The target is a MobA-like NTP transferase domain-containing protein from Oscillospiraceae, possibly one domain of a longer chain. The site is a largely nonpolar patch formed by a strand and neighbouring helices and loops, with charged side chains at its edges. Nothing here has been assayed: every structure and every effect on binding is a model's prediction.

Target sequence: MNLSLVVLAAGASRRFGAANKLLQPLAGKPLLCHTLDLVQGLPVAPKVAVCSAETIPLAKAAGFTVLLNPQPELGQSHSLRLGLAGCRQSDGCLFLTGDQPFLSAGTLQRLIAAWESDPGGIWGCEFEGRFSIPSIFPATVYEELLAQGGDVGGREVMRAHPELVHTISAPPQEHFDIDTQADLLAALQQ

Starting binder, 66 residues: NEELYKELIEKLAELTGYSKEEIEKFAKKNPDIFEEVLESLEEMPPFNRDVYIEIFAEYVKKKLSQ

Backbone model:
Amino acid sequence: MNLSLVVLAAGASRRFGAANKLLQPLAGKPLLCHTLDLVQGLPVAPKVAVCSAETIPLAKAAGFTVLLNPQPELGQSHSLRLGLAGCRQSDGCLFLTGDQPFLSAGTLQRLIAAWESDPGGIWGCEFEGRFSIPSIFPATVYEELLAQGGDVGGREVMRAHPELVHTISAPPQEHFDIDTQADLLAALQQ
Amino acid sequence: NEELYKELIEKLAELTGYSKEEIEKFAKKNPDIFEEVLESLEEMPPFNRDVYIEIFAEYVKKKLSQ
């Protein structure tokens, strides 16, 4: 069994102001690079990053296959479709965002192991009683994820297949997303 | 890659309904975007390219209609 990886790195940073949050330094490197570095040791191939023009150089330097999303305003479901289009020959696809700097390799390894135990399942992390990214979608649902319609994303697919949906627990601090300048400041104090 | 560029222009014309000349004119006005898209297509397996090009064609069609 093989697992592909998609990092969603094309976000518009609408709540962050004029700057691209993924380029902002956190603990000596750009925010996005925390995710890109984290996944280097994982048993995943290919590694794909869906990027804006600004994030492309970081993903290329990290050895990712880069796919440009010129319409980040269409949301993460559009980026998910783009990324999956570049790597759909795998048995499953692991999705990550570039804005969770405290995510751990241990959590990702447990998620992969959980998926390997039931590879027809849709696996994610539980946060506040909800399924959240990082997540793995099995190849059996790829066509549904790729379907036309714009807003059809992981949620619609999970709603159609509730029996396939599983979660692992993860430390709450690992779900911390950087969305605002205040979030970045809070992360810097860690 | 000249061969992949020609293939991209042909597929975009088919998918958007614009002529090859219109697509090439758009590509010349947006060289950075097309360069990155071509690089992405070169790095992915050929059997994955069709879906990615379909999604990019949505973008091109929208831009040409504005």

The binder's third helix lies along the target's V66–L68 strand and reaches I56 and K60. Its fourth helix covers target P70, Q71, R81, L82 and A85. Each mutant carries one edit to the incumbent, the best binder so far, which is initially the starting design.

I55R changes a fourth-helix isoleucine that rests against target R81 and L82. Set against the incumbent, it is a large predicted regression. The model finds no reliable placement for this mutant. A likely cause is that arginine brings positive charge next to R81 while removing a hydrophobic partner for L82.

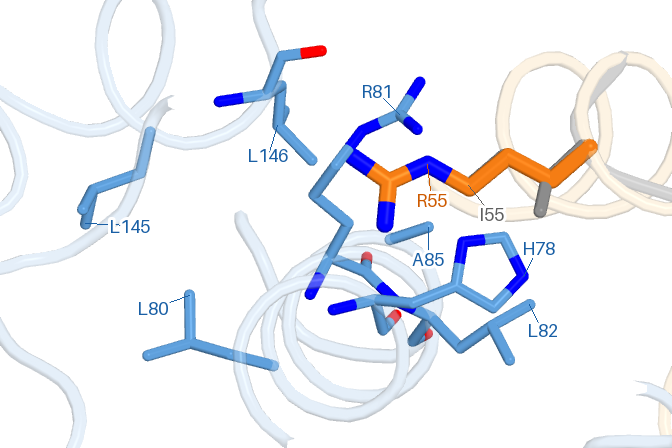
I55R laid onto the earlier design's pose near target H78, R81, L82 and A85, with the old side chain gray, the new one orange and target residues blue. Throughout, dashed lines are the polar contacts of just the one model drawn; a bond that most other predictions lack is treated as absent in the text.

M44Q edits a binder loop methionine that only grazes target L67. The flag on this one is a predicted affinity loss. Its docking is uncertain, and so faint a starting contact explains little, though a polar amide may be a poor neighbour for leucine.

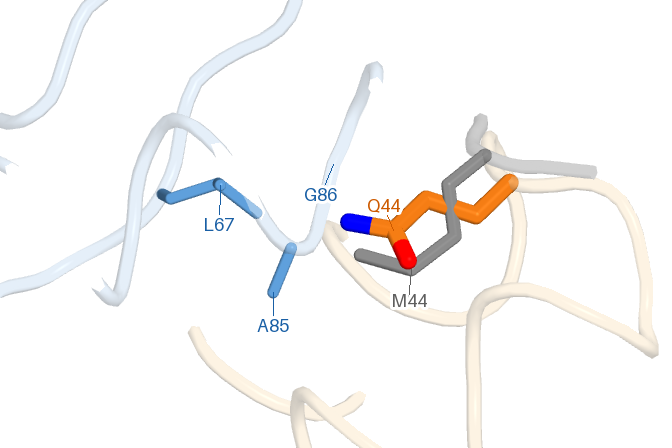
M44Q beside target L67, A85 and G86.

I55V shortens the side chain lying against target R81 and L82 by one carbon. This variant is expected to lose affinity. No dependable complex emerges. Valine adds no charge, so the position may need isoleucine's reach as well as its hydrophobicity; valine is also a poorer helix former.

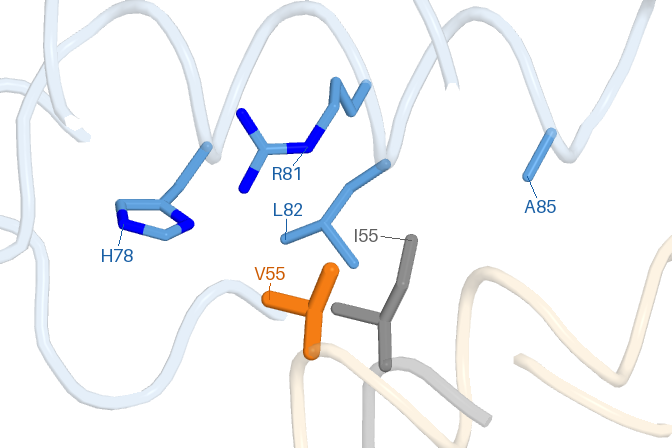
I55V with target H78, R81, L82 and A85.

N48L replaces a fourth-helix asparagine that hydrogen-bonds to the backbone of target G86. Predicted binding is weaker than the incumbent's. The mutant's position on the target is unresolved. Leucine is similar in size but cannot hydrogen-bond through its side chain, which plausibly leaves the target backbone without a partner.

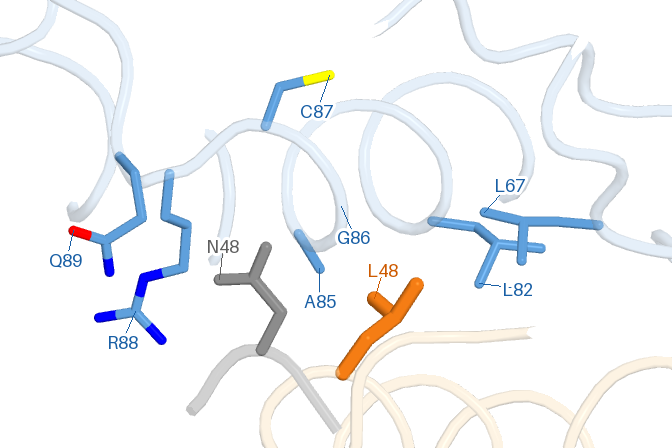
N48L near target A85, G86, C87 and R88.

E39M replaces a third-helix glutamate that forms a salt bridge with target K60. My read of the prediction is a loss in affinity. The model cannot settle on a binding mode. Methionine both removes the charge and puts a long nonpolar chain beside lysine, and this mutant alone cannot separate those effects.

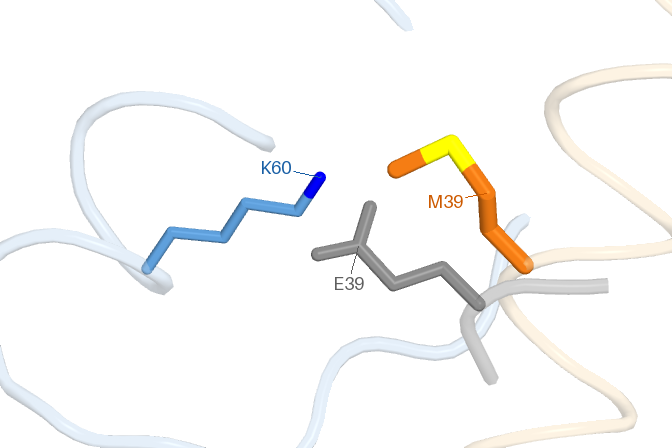
E39M and target K60.

Y59I swaps out a fourth-helix tyrosine that leans on target P70 and Q71. It goes down as a predicted regression from the incumbent. There is no trustworthy structure to inspect, but a short, branched side chain probably cannot cover this loop as a flat ring does.

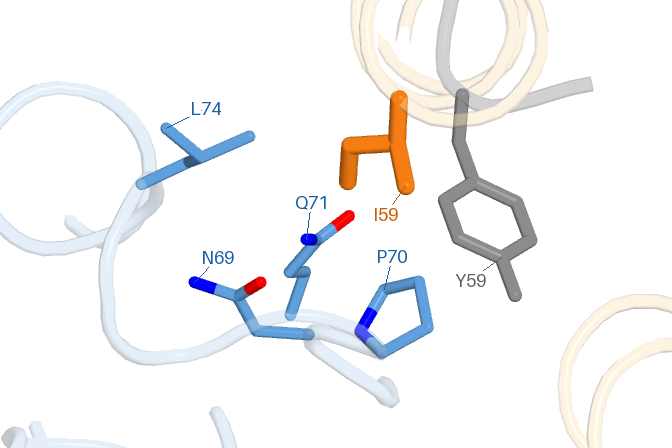
Y59I at target N69, P70, Q71 and L74.

I33W enlarges a third-helix residue in contact with target L68. The model flags a loss of affinity. It also leaves the binder's orientation in doubt. The indole may be too bulky for the space beside L68, or may disturb the binder's own fold.

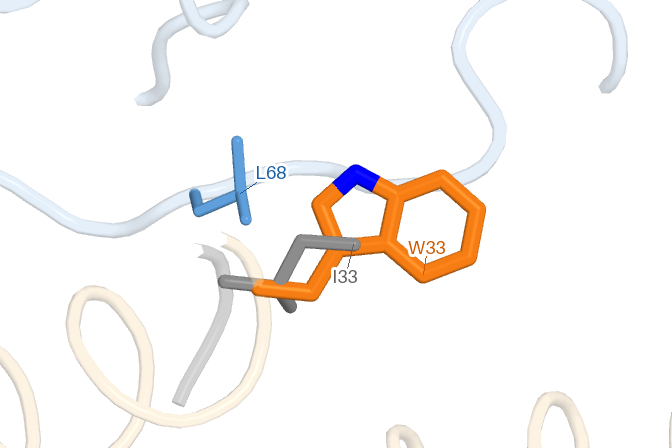
I33W next to target L68.

E39A cuts the glutamate paired with target K60 back to a methyl group. This variant is predicted to keep about the incumbent's affinity, and is not carried forward. Alanine makes no consistent target contact. Binder S40 moves its hydrogen bond from the backbone of target V66 to that of L68, and binder E43 and M44 settle against target T65 and L67. Binder I33 leaves target L68, and binder E36 loses its own salt bridge to K60. Pairing with this lysine therefore looks dispensable, at least when other contacts can compensate.

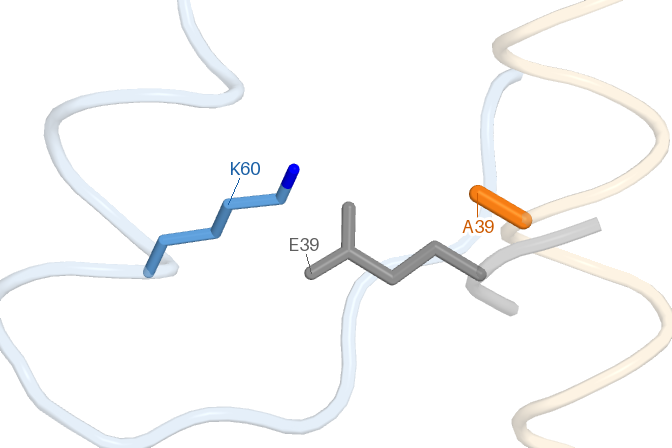
E39A and target K60.

E39W puts tryptophan in place of the same partner of target K60. Modelled binding strength is below the incumbent's. No convincing docked arrangement results. Since alanine is tolerated, a large nonpolar group at this polar edge is a likelier culprit than the missing charge.

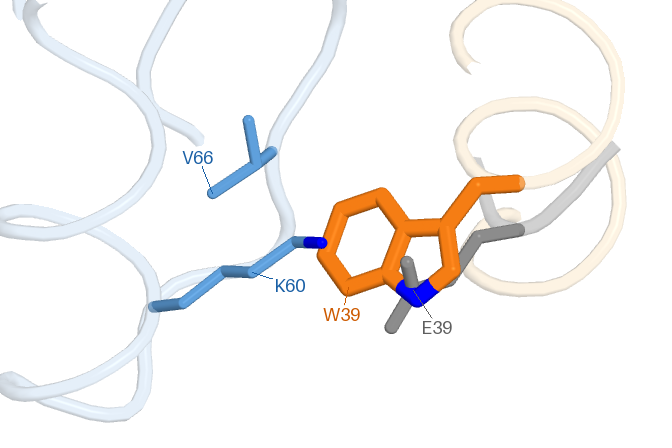
E39W with target K60 and V66.

E58A removes a fourth-helix carboxylate that forms a salt bridge with target R81. I read the model as showing an affinity loss. The complex is too uncertain to yield new contacts. The ion pair may help hold the helix in register, leaving R81 uncompensated when it goes.

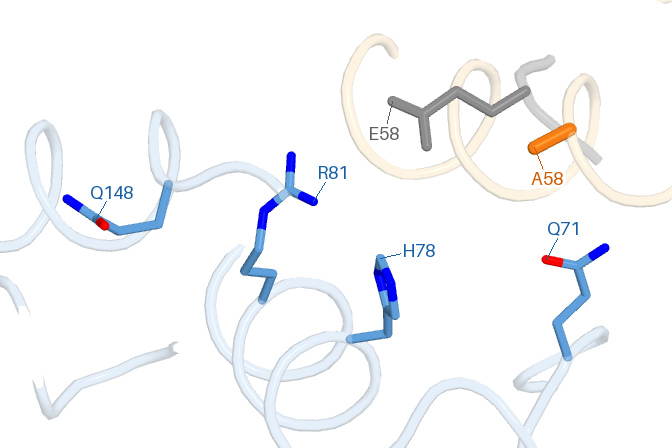
E58A near target Q71, H78 and R81.

E43R reverses the charge of a third-helix residue that just brushes target T65 and V66. Against the incumbent, this is a computed step backward. The binder is not placed with any certainty. Such light contacts do not explain the result, though the longer, positive side chain may sit awkwardly along the strand.

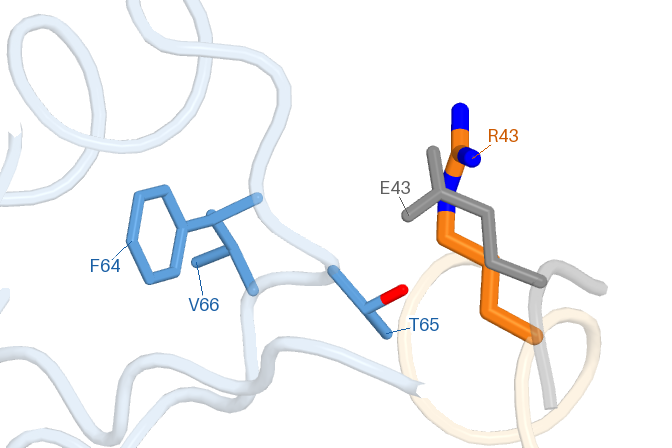
E43R beside target F64, T65 and V66.

E39F substitutes a phenyl ring for the glutamate that pairs with target K60. The flag here is a predicted drop in affinity. The binding mode is again ill-defined. Methionine, tryptophan and phenylalanine all fare worse where alanine does not, suggesting that this position dislikes hydrophobic bulk.

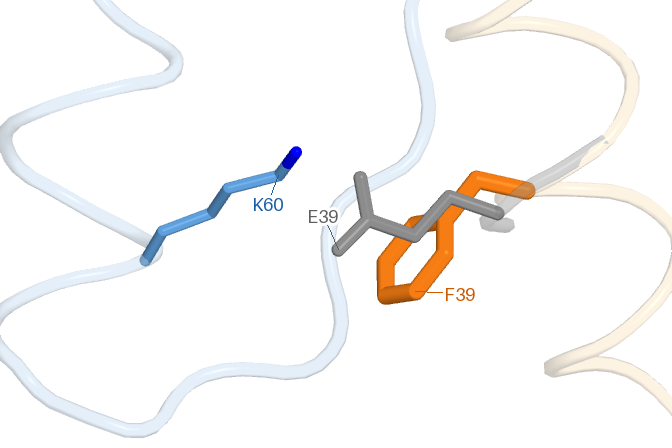
E39F and target K60.

Y59K exchanges the ring against target P70 and Q71 for a flexible, charged chain. The variant is expected to bind less tightly. The model offers no firm placement. Lysine and isoleucine differ greatly, but neither has an aromatic face, which may be what this loop favors.

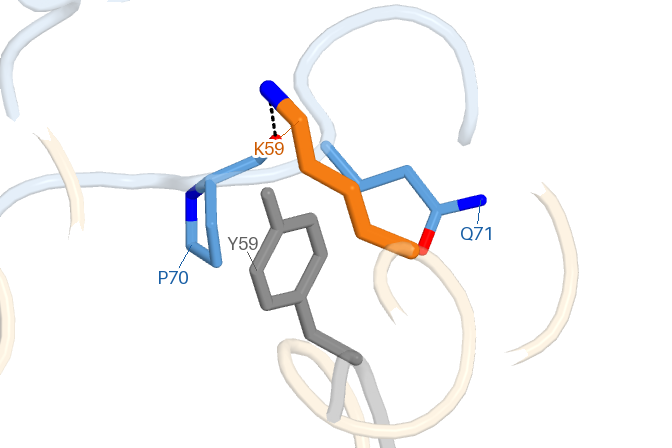
Y59K at target P70 and Q71.

Y52L replaces a fourth-helix tyrosine that contacts target L67 and L82 and hydrogen-bonds to the backbone of L68. Predicted binding is far stronger, and this mutant becomes the incumbent. Leucine nestles against target P70 and L82. Binder S40 shifts its hydrogen bond from the backbone of target V66 to that of L68, while binder E43 gains contact with target T65 and binder M44 with L67. The salt bridge from binder E36 to target K60 disappears, as does the contact of binder F47 with target Q89. The smaller side chain probably fits the hydrophobic patch better and lets the binder reseat, with serine taking over tyrosine's backbone partner. E39A produces similar shifts with no predicted gain, so leucine's own fit likely matters.

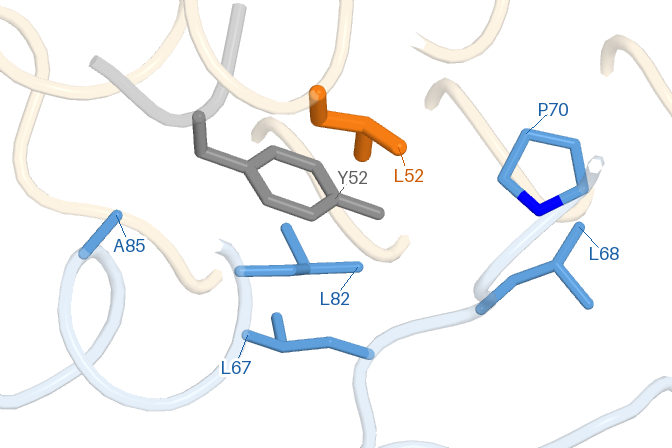
Y52L among target L67, L68, P70, L82 and A85.

Y59F removes the hydroxyl from a tyrosine that, in the new incumbent, touches only target Q71. My read is a predicted gain in affinity, and the incumbent is now Y52L+Y59F. Phenylalanine keeps the Q71 contact. Binder P45 picks up target R88, while binder I55 loses touch with Q71. Together with the isoleucine and lysine mutants, made before Y52L, this suggests that the ring is the useful part. The hydroxyl has no evident partner and may be costly to take out of water.

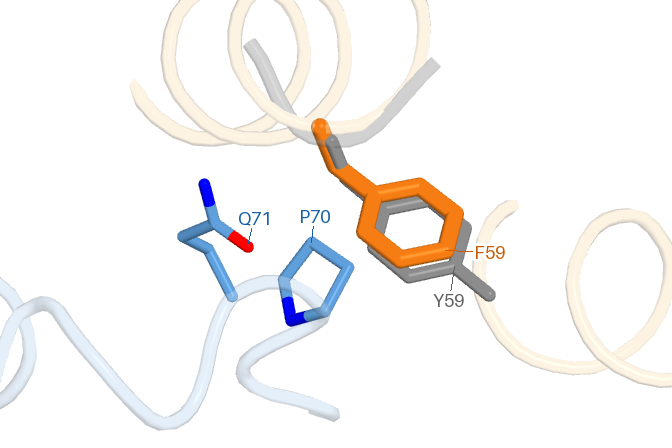
Y59F at target P70 and Q71.

N48D puts a charge on the asparagine, which now lies against target A85 and hydrogen-bonds to its backbone. It registers as a predicted regression from the incumbent. Aspartate still touches A85 and forms a salt bridge with target R88, but the backbone bond is gone. Binder F47 and I55 gain contacts with target R88 and Q71 respectively, while binder E36 loses L68 and binder P45 loses R88. Neither aspartate nor leucine can donate a side-chain hydrogen bond, so asparagine's donor group is probably worth more than the new ion pair.

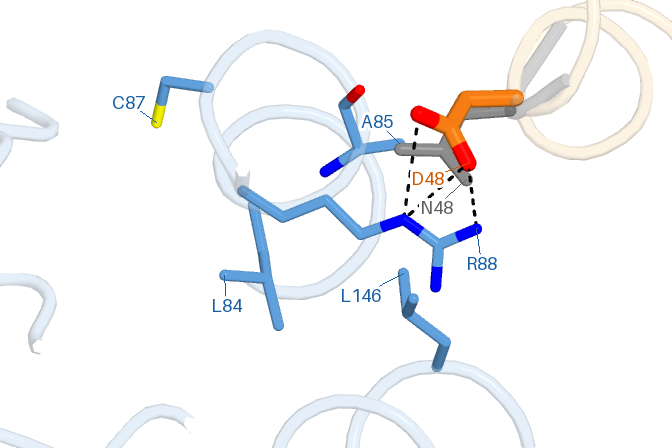
N48D near target A85, C87 and R88.

P45R replaces a binder loop proline that sits against target G86 and R88. The model flags a large affinity loss. Arginine contacts target Q89 instead, and binder N48 comes to touch R88. Proline probably holds the loop in a shape that fits here, whereas arginine loosens it and brings like charge toward R88.

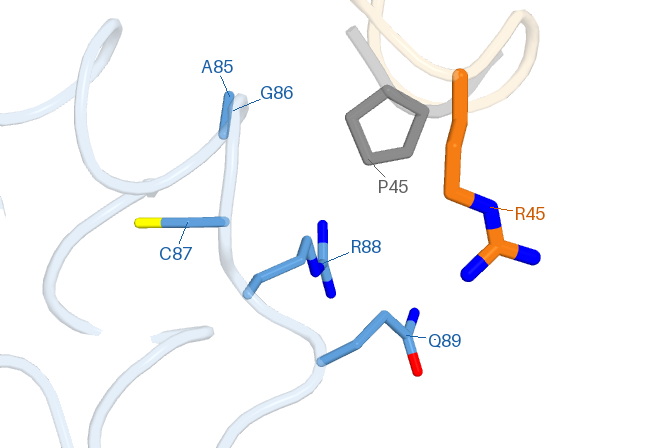
P45R with target G86, R88 and Q89.

L52Q makes the side chain between target P70 and L82 polar. This variant is predicted to lose a great deal of affinity. Glutamine keeps L82 and hydrogen-bonds to the backbone of target L68, but gives up P70, and binder P45 loses target R88. Tyrosine and glutamine both make that backbone bond and both trail leucine by far, so nonpolar packing seems to count for more here.

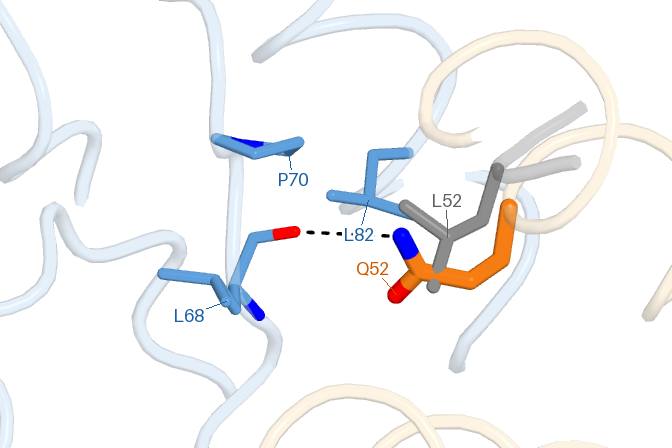
L52Q with target L68, P70 and L82.

The best design overall is Y52L+Y59F, predicted to bind far better than the start and modelled with a confident interface.

Final binder: NEELYKELIEKLAELTGYSKEEIEKFAKKNPDIFEEVLESLEEMPPFNRDVLIEIFAEFVKKKLSQ

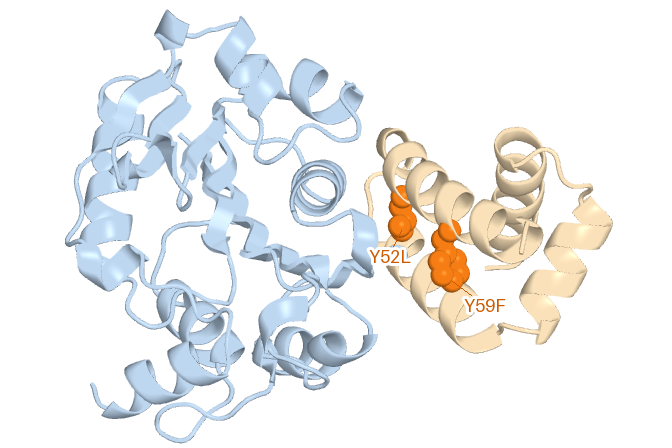
The whole final complex, with the target pale blue, the binder pale orange and the side chains changed from the start as orange spheres.

The predictions favor a binder with a snug hydrophobic centre over target L67, P70, L82 and A85. Leucine at binder position 52 matters most, supported by methionine at 44 and isoleucine at 55. Position 59 does best with an unadorned aromatic ring against target Q71, and isoleucine at 33 is preferred to tryptophan against target L68. Binder V51 and F56 also contribute contacts but are untested.

Around that centre, the model favors asparagine at binder position 48 for the backbone of target A85, and proline at 45 against target G86 and R88. Binder S40, also untested, bonds to the backbone of target L68. Acidic side chains near target R81 look useful: binder E58 matters in the starting design, and E54 makes the salt bridge in the final one. Facing target K60, binder position 39 accepts glutamate or alanine, at least in the starting design.

The changes to avoid, on these predictions, are arginine at binder positions 43, 45 or 55, large hydrophobic groups at 39, polar groups at 44 or 52, a shorter side chain at 55, and loss of the ring at 59. An extra hydrogen bond or salt bridge is not expected to pay if it costs the packing at 52 or the backbone bond at 48.